# Mutating a minibinder against an archaeal thioredoxin-like domain

The target is a thioredoxin-like fold domain-containing protein from a Thorarchaeota archaeon.

Target sequence: MPGDNAFIPYHSTTSLPLPSGKVRRIHTPGGLALKPTLYLFTQDGCANCPAAKAVVNEAFEGSDVQVRTMDLREMDSDLEYILLEHQIFVASTPAIIVENNGSMKLLYSGKIPDVETIRREVREFR

Starting binder sequence: GSSEKLERLKRLYEKASPFLRRQIAEILKERPDKDDPQVIDAIARYRRLLAKLKEEIDAAAAEADD

Backbone model:
Amino acid sequence: MPGDNAFIPYHSTTSLPLPSGKVRRIHTPGGLALKPTLYLFTQDGCANCPAAKAVVNEAFEGSDVQVRTMDLREMDSDLEYILLEHQIFVASTPAIIVENNGSMKLLYSGKIPDVETIRREVREFR
Amino acid sequence: GSSEKLERLKRLYEKASPFLRRQIAEILKERPDKDDPQVIDAIARYRRLLAKLKEEIDAAAAEADD
């Protein structure tokens, strides 16, 4: 049954053909749960935080990626426990974390990526 | 239920404590100045997080015993 697998074999890049003979269908039952959330954590006195906000805004403005910017003081216990369950602790700001379908990854801590790099990393996390 | 919440919180605490100690140790390797505001903030958050988690475990245990 083509496209019957709820486990999505990612690695979809626009430049990669499917040379393995058959067209693979990726089927997502019940609609699209492929909208990542990107958390940007900041704090007062964070010298690199304004630049990180600008990079994230440029990278994902108009896209399906939902960006949530939060001061570390706004992080509630539930979110902090979820981060701990994924072995993430926000020690330095700016911190950039991607979440999709219950998976999470700390992409950057105390550093600012360039726009194309973070676009690629989020795309590959899908 | 309350018993499931208690067991989940206990498992989280057991794994989180050594993980967080390693995270603080790594921060101090990178930023050895203990007066660095980011180091101070990270240690304060580490302590609050473990204290809060312990309080929630104690509260959940009290509810389960009734």

All structures and binding outcomes here are computer predictions, not measurements.

## Arg45Trp

Problem: Arg45, on the binder's second helix, forms a salt bridge with target Glu80, hydrogen-bonds to the Val90 backbone and packs against Leu72 and Phe89. Would Arg45Trp hurt how the binder sticks?

Solution: Yes, it is predicted to hurt badly, leaving no reliable binding pose. Tryptophan cannot form the salt bridge and probably fits poorly where the flexible arginine reaches. The starting design remains the running best.

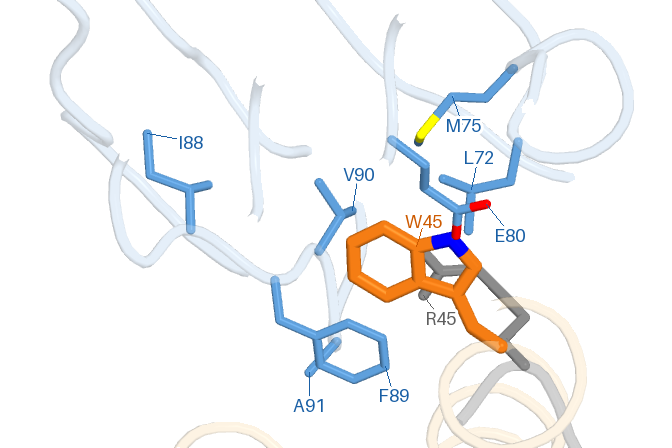
Arg45Trp overlaid on the earlier pose near target Glu80, Phe89 and Val90, with the old side chain gray, the new one orange and target residues blue. Dashes in these pictures mark polar contacts in a single prediction; the discussion ignores those that don't recur across predictions.

## Lys5Glu + Ile24Val

Problem: On the binder's first helix, Lys5 has no lasting target contact and Ile24 grazes target Phe89. Does Lys5Glu + Ile24Val make the association less stable?

Solution: Yes, the modelled association becomes less stable, and the candidate is dropped. Neither new residue holds a contact. Valine's shorter reach may matter, but so may the charge reversal.

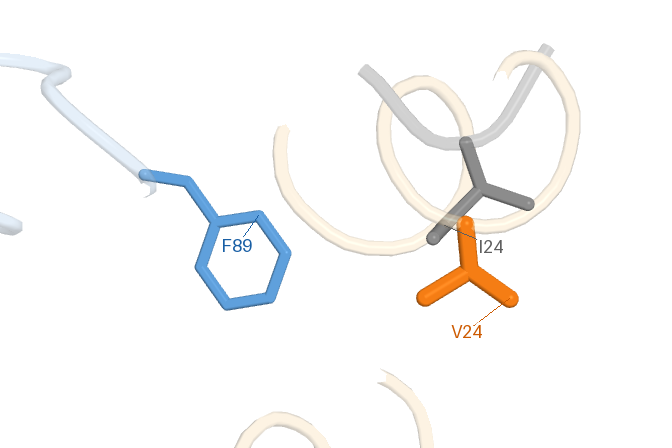
Ile24Val beside target Phe89.

## Leu12Phe

Problem: Binder Leu12, in the first helix, rests against the target helix at Tyr81, Leu84 and Glu85. If the Leu12Phe variant were made, would it lose grip?

Solution: No, its grip is expected to tighten. The pose shifts: Phe12 touches Leu84 and Glu85 but not Tyr81, while binder Leu49 gains target Phe89. The larger ring may seat both helices better. This candidate becomes the running best.

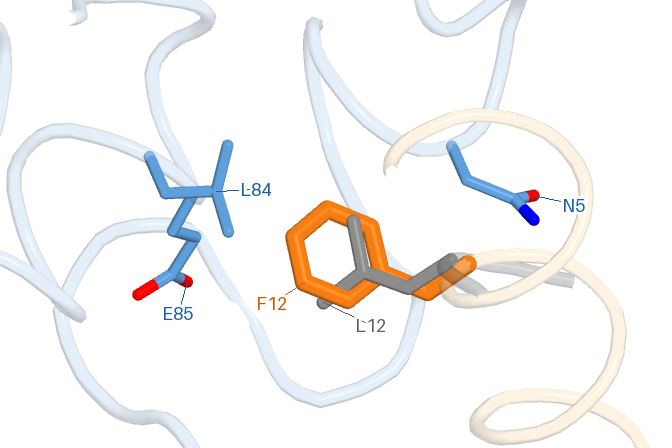
Leu12Phe near target Leu84 and Glu85, with the old binder overlaid on the new pose.

## Lys5Tyr + Leu49Tyr

Problem: Binder Lys5 makes no persistent contact, while Leu49, in the second helix, nestles among target Glu80, Tyr81, Leu84 and Phe89. Would Lys5Tyr + Leu49Tyr hurt binding?

Solution: Yes, severely, by prediction. No dependable pose emerges, and neither mutation is kept. A bulky ring with a polar hydroxyl may not fit Leu49's site, though Tyr5 could contribute.

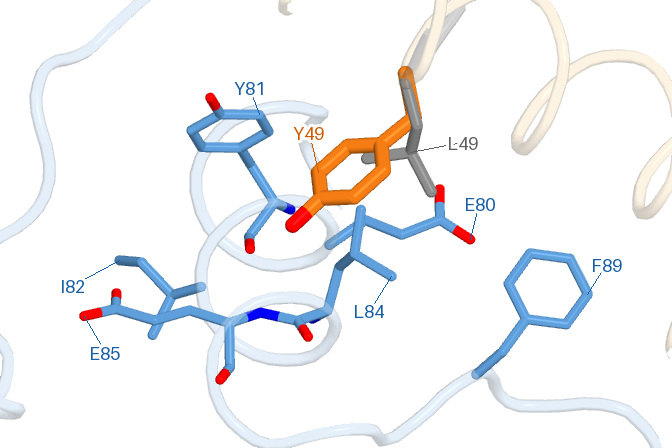
Leu49Tyr overlaid on the earlier pose near target Glu80, Tyr81, Leu84 and Phe89.

## Gln23His

Problem: Gln23, on the binder's first helix, lies against Phe89 in a target loop. Does Gln23His destabilize the association?

Solution: Yes, the computed association is far less stable, with no trustworthy pose, so Gln23 stays. A rigid imidazole may be unable to lie along Phe89 as flexible glutamine does.

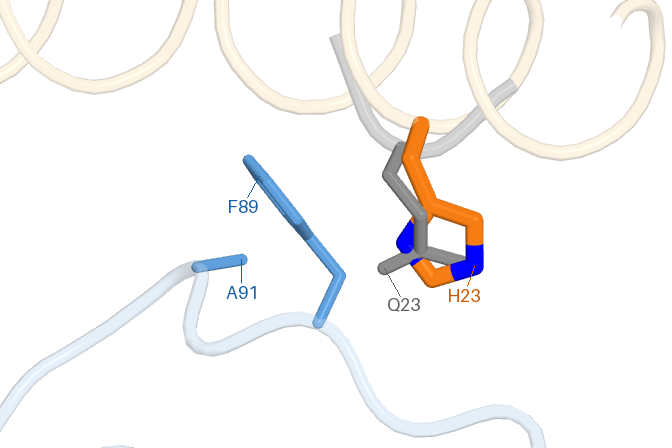
Gln23His overlaid on the earlier pose near target Phe89 and Ala91.

## Leu49Phe + Glu56Asp

Problem: Binder Leu49 touches target Glu80, Tyr81, Leu84 and Phe89, and Glu56, farther along the second helix, meets target Pro19. Would a Leu49Phe + Glu56Asp variant lose grip?

Solution: Yes, its predicted grip loosens, and it is set aside. Phe49 loses Phe89, and Asp56 only brushes Tyr81. Binder Ala16 also loses target Leu84, although Phe12 gains Tyr81 and Asp41 hydrogen-bonds to Gln43. The ring at 49 may disturb the central packing, but the mutations cannot be judged separately.

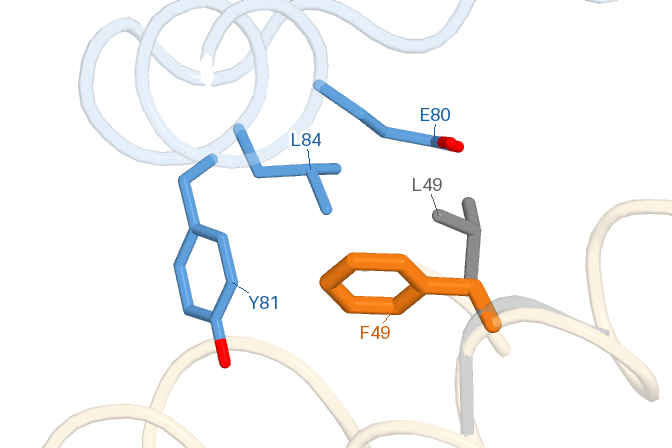
Leu49Phe near target Glu80, Tyr81 and Leu84, with the old binder overlaid on the new pose.

## Arg22Ile

Problem: Arg22, in the binder's first helix, has no regular partner on the target. Would Arg22Ile hurt how the binder sticks?

Solution: No, the prediction shows no real effect. Isoleucine finds no partner either, which probably explains the indifference. The running best is unchanged.

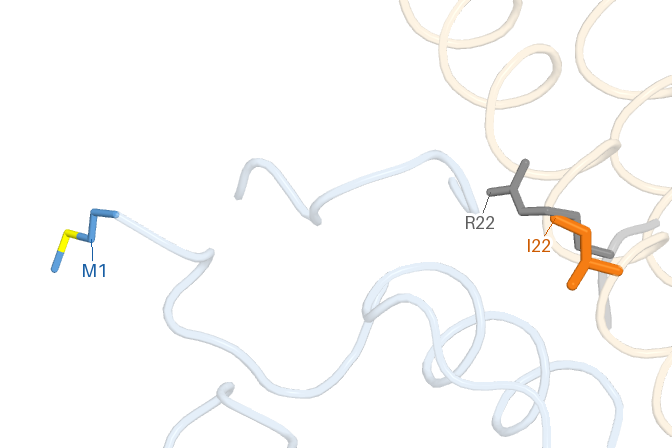
Arg22Ile with target Met1.

## Ala42Ile

Problem: Ala42, on the binder's second helix, lightly touches target Phe89. Does Ala42Ile make the association less stable?

Solution: Yes, predicted stability falls, so alanine stays. Ile42 packs against both Phe89 and Ala91, so the contacts alone do not explain the loss. Its branched bulk may crowd the loop.

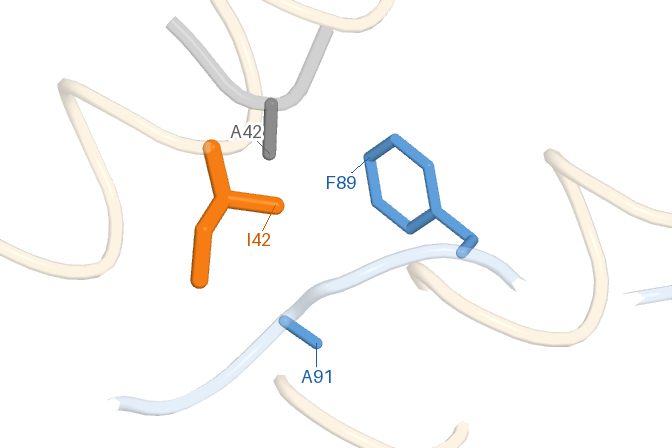
Ala42Ile beside target Phe89 and Ala91.

## Arg45Leu + Leu49Val

Problem: Binder Arg45 engages target Glu80, Phe89 and the Val90 backbone, and Leu49 sits one turn away against Glu80, Tyr81, Leu84 and Phe89. Would Arg45Leu + Leu49Val cost the binder its grip?

Solution: Yes, the modelled grip loosens drastically and the pose becomes uncertain. Leucine cannot make arginine's polar bonds, and valine may leave a gap at 49. Either could be responsible, and neither is kept.

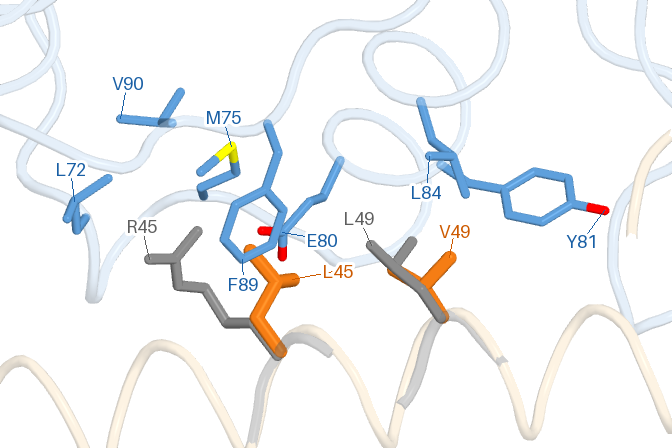
Arg45Leu + Leu49Val overlaid on the earlier pose near target Glu80, Leu84, Phe89 and Val90.

## Gln38Glu + Arg45Tyr

Problem: In the binder's second helix, Gln38 leans on target Gln43, while Arg45 links target Glu80 to the Phe89–Val90 loop. Would Gln38Glu + Arg45Tyr hurt binding?

Solution: Yes, it is predicted to hurt greatly. The candidate has no convincing pose and is discarded. Losing the salt bridge is a plausible cause, though the new negative charge at 38 may add to it.

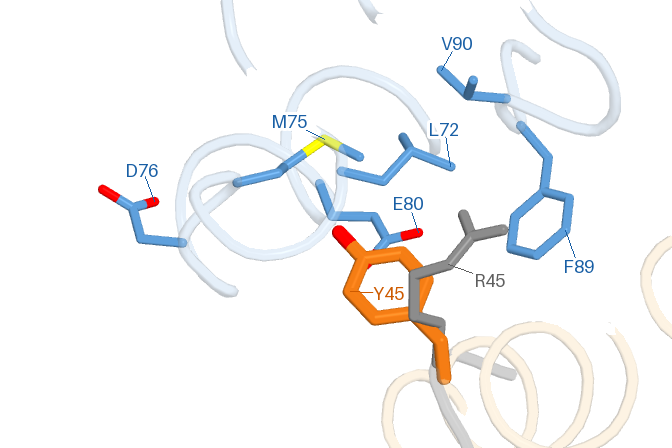
Arg45Tyr overlaid on the earlier pose near target Glu80, Phe89 and Val90.

## Arg8Tyr + Arg45Ile

Problem: Arg8, in the binder's first helix, skims target Asn5 and His11, and Arg45 bonds to target Glu80 and Val90 while touching Phe89. Does Arg8Tyr + Arg45Ile make the association less stable?

Solution: Yes, the computed association is less stable, and the running best stands. A pose does survive, with Tyr8 against target Ile8, Leu16 and Pro17, and Ile45 against Leu72 and Phe89. Binder Lys15 and Phe19 gain target Phe7, and Phe12 gains Tyr81. This extra packing may only partly offset Arg45's lost polar bonds.

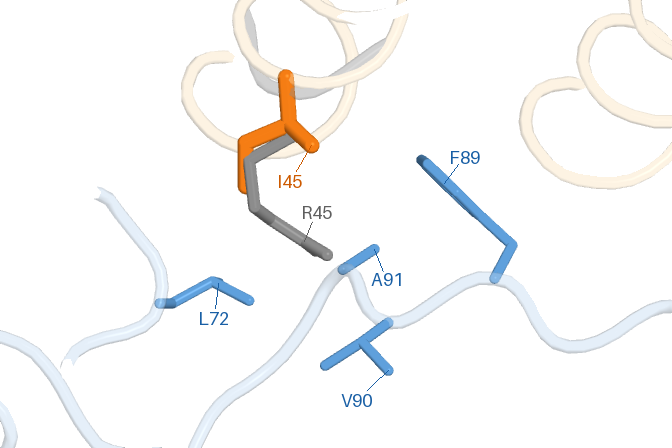
Arg45Ile near target Leu72, Phe89 and Val90, with the old binder overlaid on the new pose.

## Lys15Arg + Ile27Leu

Problem: On the binder's first helix, Lys15 has no consistent contact and Ile27 packs against target Ala91. If the Lys15Arg + Ile27Leu variant were made, would it lose grip?

Solution: No, its predicted grip tightens, making it the running best. The pose shifts, yet Arg15 still lacks a partner and Leu27 still meets Ala91. Leucine's shape may suit the loop better, but these contacts do not reveal which mutation helps.

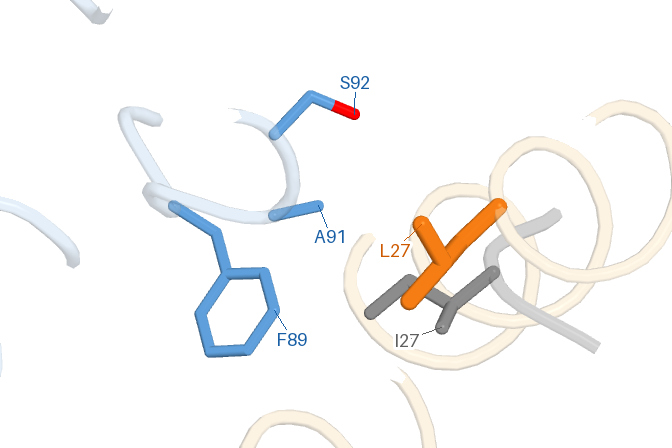
Ile27Leu near target Phe89, Ala91 and Ser92.

## Lys52Arg + Glu56Leu

Problem: Late in the binder's second helix, Lys52 forms a salt bridge with target Asp78 and touches Tyr81, while Glu56 packs against and hydrogen-bonds to Tyr81. Would Lys52Arg + Glu56Leu hurt binding?

Solution: No, it should actually help, according to the prediction, and both mutations are carried forward. Arg52 now packs against target Pro19 and hydrogen-bonds to its backbone, Leu56 grazes Pro17 and Tyr81, and binder Phe12 picks up Tyr81. Engaging this proline-rich loop may outweigh the lost bonds, though neither mutation can be credited alone.

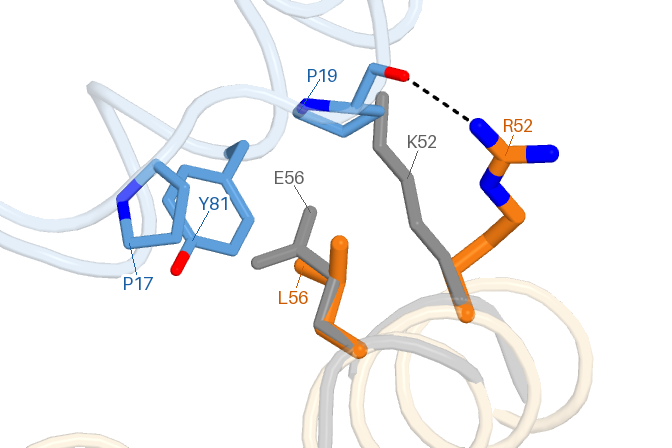
Lys52Arg + Glu56Leu near target Pro17, Pro19 and Tyr81, with the old binder overlaid on the new pose.

## Asp41Thr + Tyr46Met

Problem: In the binder's second helix, Asp41 brushes target Gln43 and Leu72, and Tyr46 brushes Phe89. Does Asp41Thr + Tyr46Met destabilize the association?

Solution: No, predicted stability is about the same, and the pair is not adopted. Thr41 and Met46 remain marginal, near Gln43 and Phe89 respectively. Binder Gln38 gains a hydrogen bond to the target's Thr93 backbone while Ala42 loses Phe89, changes that may cancel.

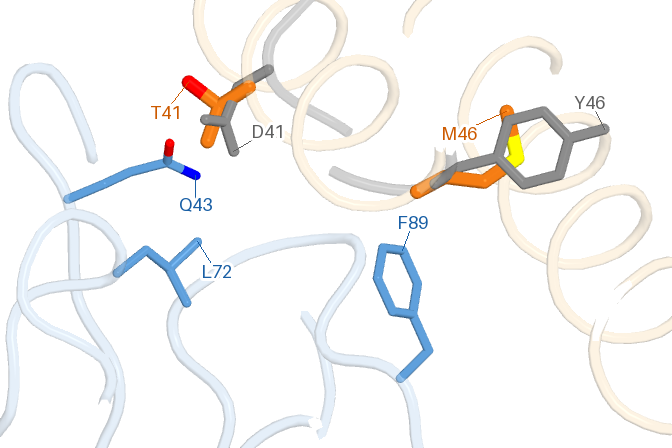
Asp41Thr + Tyr46Met near target Gln43, Leu72 and Phe89.

## Phe12Tyr + Arg45Lys

Problem: Binder Phe12 now contacts target Leu16, Tyr81, Leu84 and Glu85, and Arg45 retains Glu80, Phe89 and Val90. Would a Phe12Tyr + Arg45Lys variant lose grip?

Solution: Yes, its grip is expected to loosen sharply. No reliable pose remains, and the candidate is rejected. Lysine keeps the charge but may not span Glu80 and Val90 as arginine's guanidinium does. Alternatively, tyrosine's hydroxyl may be unwelcome in a largely nonpolar site.

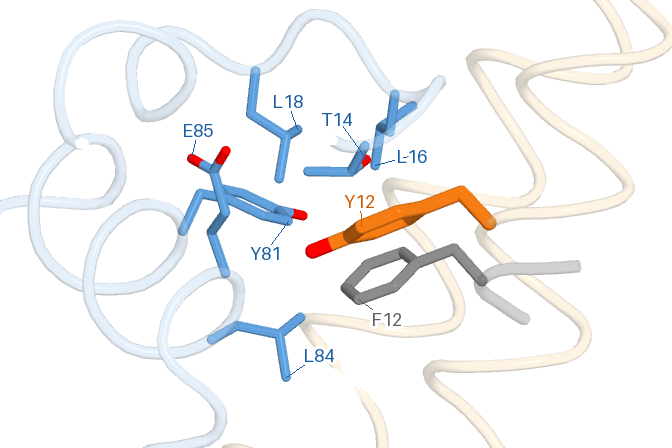
Phe12Tyr near target Leu16, Tyr81, Leu84 and Glu85.

## Leu20Arg

Problem: Leu20, on the binder's first helix, packs against target Leu84 and Phe89. Would Leu20Arg hurt how the binder sticks?

Solution: Yes, the predicted damage is large, with no credible pose, so leucine stays. A long, charged side chain is probably costly to bury against these hydrophobic residues.

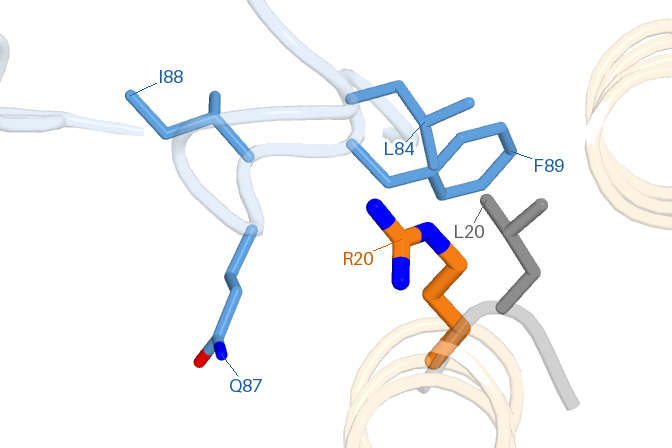
Leu20Arg near target Leu84, Ile88 and Phe89.

## Phe12Leu + Leu56Glu

Problem: Binder Phe12 touches target Leu16, Tyr81, Leu84 and Glu85, while Leu56 skims Pro17 and Tyr81. Does restoring the starting residues with Phe12Leu + Leu56Glu make the association less stable?

Solution: Yes, modelled stability drops, and the running best holds. Glu56 regains its hydrogen bond to Tyr81, but Leu12 reaches only Leu84 and Glu85, and binder Ala42 and Leu49 both lose target Phe89. This fits the earlier gain from Leu12Phe alone, though Glu56 may share responsibility.

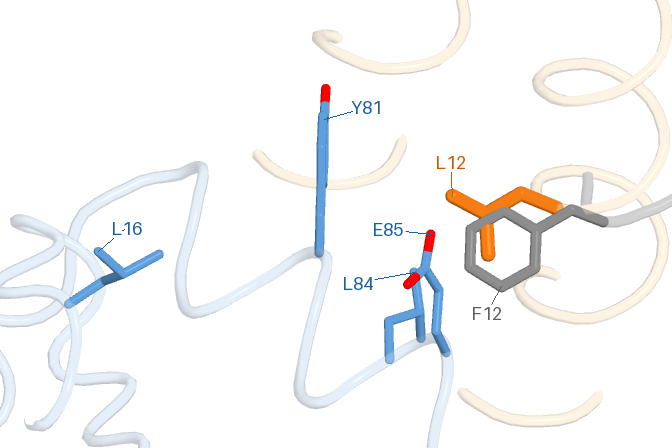
Phe12Leu near target Leu16, Tyr81, Leu84 and Glu85.

## Arg22Glu + Lys54Gln

Problem: Neither Arg22, on the binder's first helix, nor Lys54, on its second, keeps in contact with the target. Would an Arg22Glu + Lys54Gln variant lose grip?

Solution: No, its computed grip stays about the same, and it is not carried forward. Binder Leu53 gains a backbone hydrogen bond to target Tyr81, but both new residues stay out of contact, likely why their charge matters little.

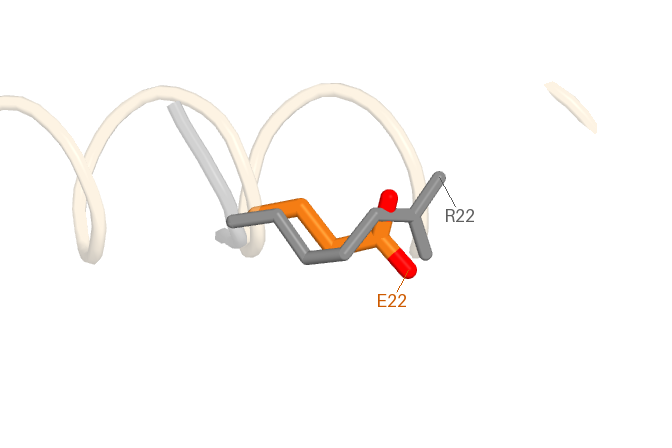
Arg22Glu, with no target residue close enough to draw.

## Leu9Met + Leu20Asn

Problem: In the binder's first helix, Leu9 rests on target Leu16 and Pro17, and Leu20 on Leu84 and Phe89. Would Leu9Met + Leu20Asn hurt binding?

Solution: Yes, it is predicted to hurt heavily, leaving no well-defined pose, and it is discarded. As with Leu20Arg, a polar group at this hydrophobic site is the likely culprit, although Met9 is not tested alone.

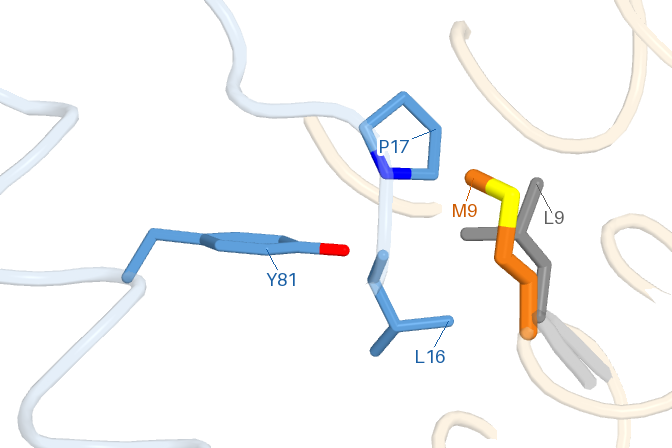
Leu9Met overlaid on the earlier pose near target Leu16, Pro17 and Tyr81.

## What this target wants from a binder

The best design overall carries Leu12Phe + Lys15Arg + Ile27Leu + Lys52Arg + Glu56Leu. It is predicted to bind far better than the starting design, with a confidently modelled interface.

Final binder sequence: GSSEKLERLKRFYERASPFLRRQIAELLKERPDKDDPQVIDAIARYRRLLARLKELIDAAAAEADD

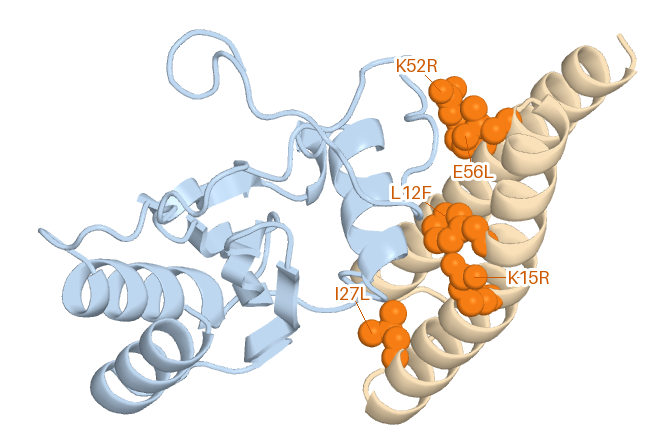
The final complex, with the target pale blue, the binder pale orange and side chains that differ from the start as orange spheres.

The predictions favor close hydrophobic packing around target Tyr81, Leu84 and Phe89. On the binder, that means phenylalanine at 12 and leucine at 20 and 49, supported by flexible Gln23 and small Ala42. Binder Leu9, Ala16, Phe19 and Leu53 also pack against the target, though none is tested individually.

They also favor arginine at binder position 45, bridging target Glu80 and the Val90 backbone; every candidate that replaces it fares worse, even one with lysine. At the edges, binder Leu27 by target Ala91, and Arg52 and Leu56 by target Pro19 and Pro17, belong to favorable pairs of mutations whose separate effects are unknown.

The predictions argue against polar or charged residues at binder position 20, histidine at 23 and isoleucine at 42. Candidates with an aromatic ring or valine at 49 also fare worse, though each carries a second mutation. Positions 22, 41, 46 and 54 appear tolerant of the changes tried, with no evident gain.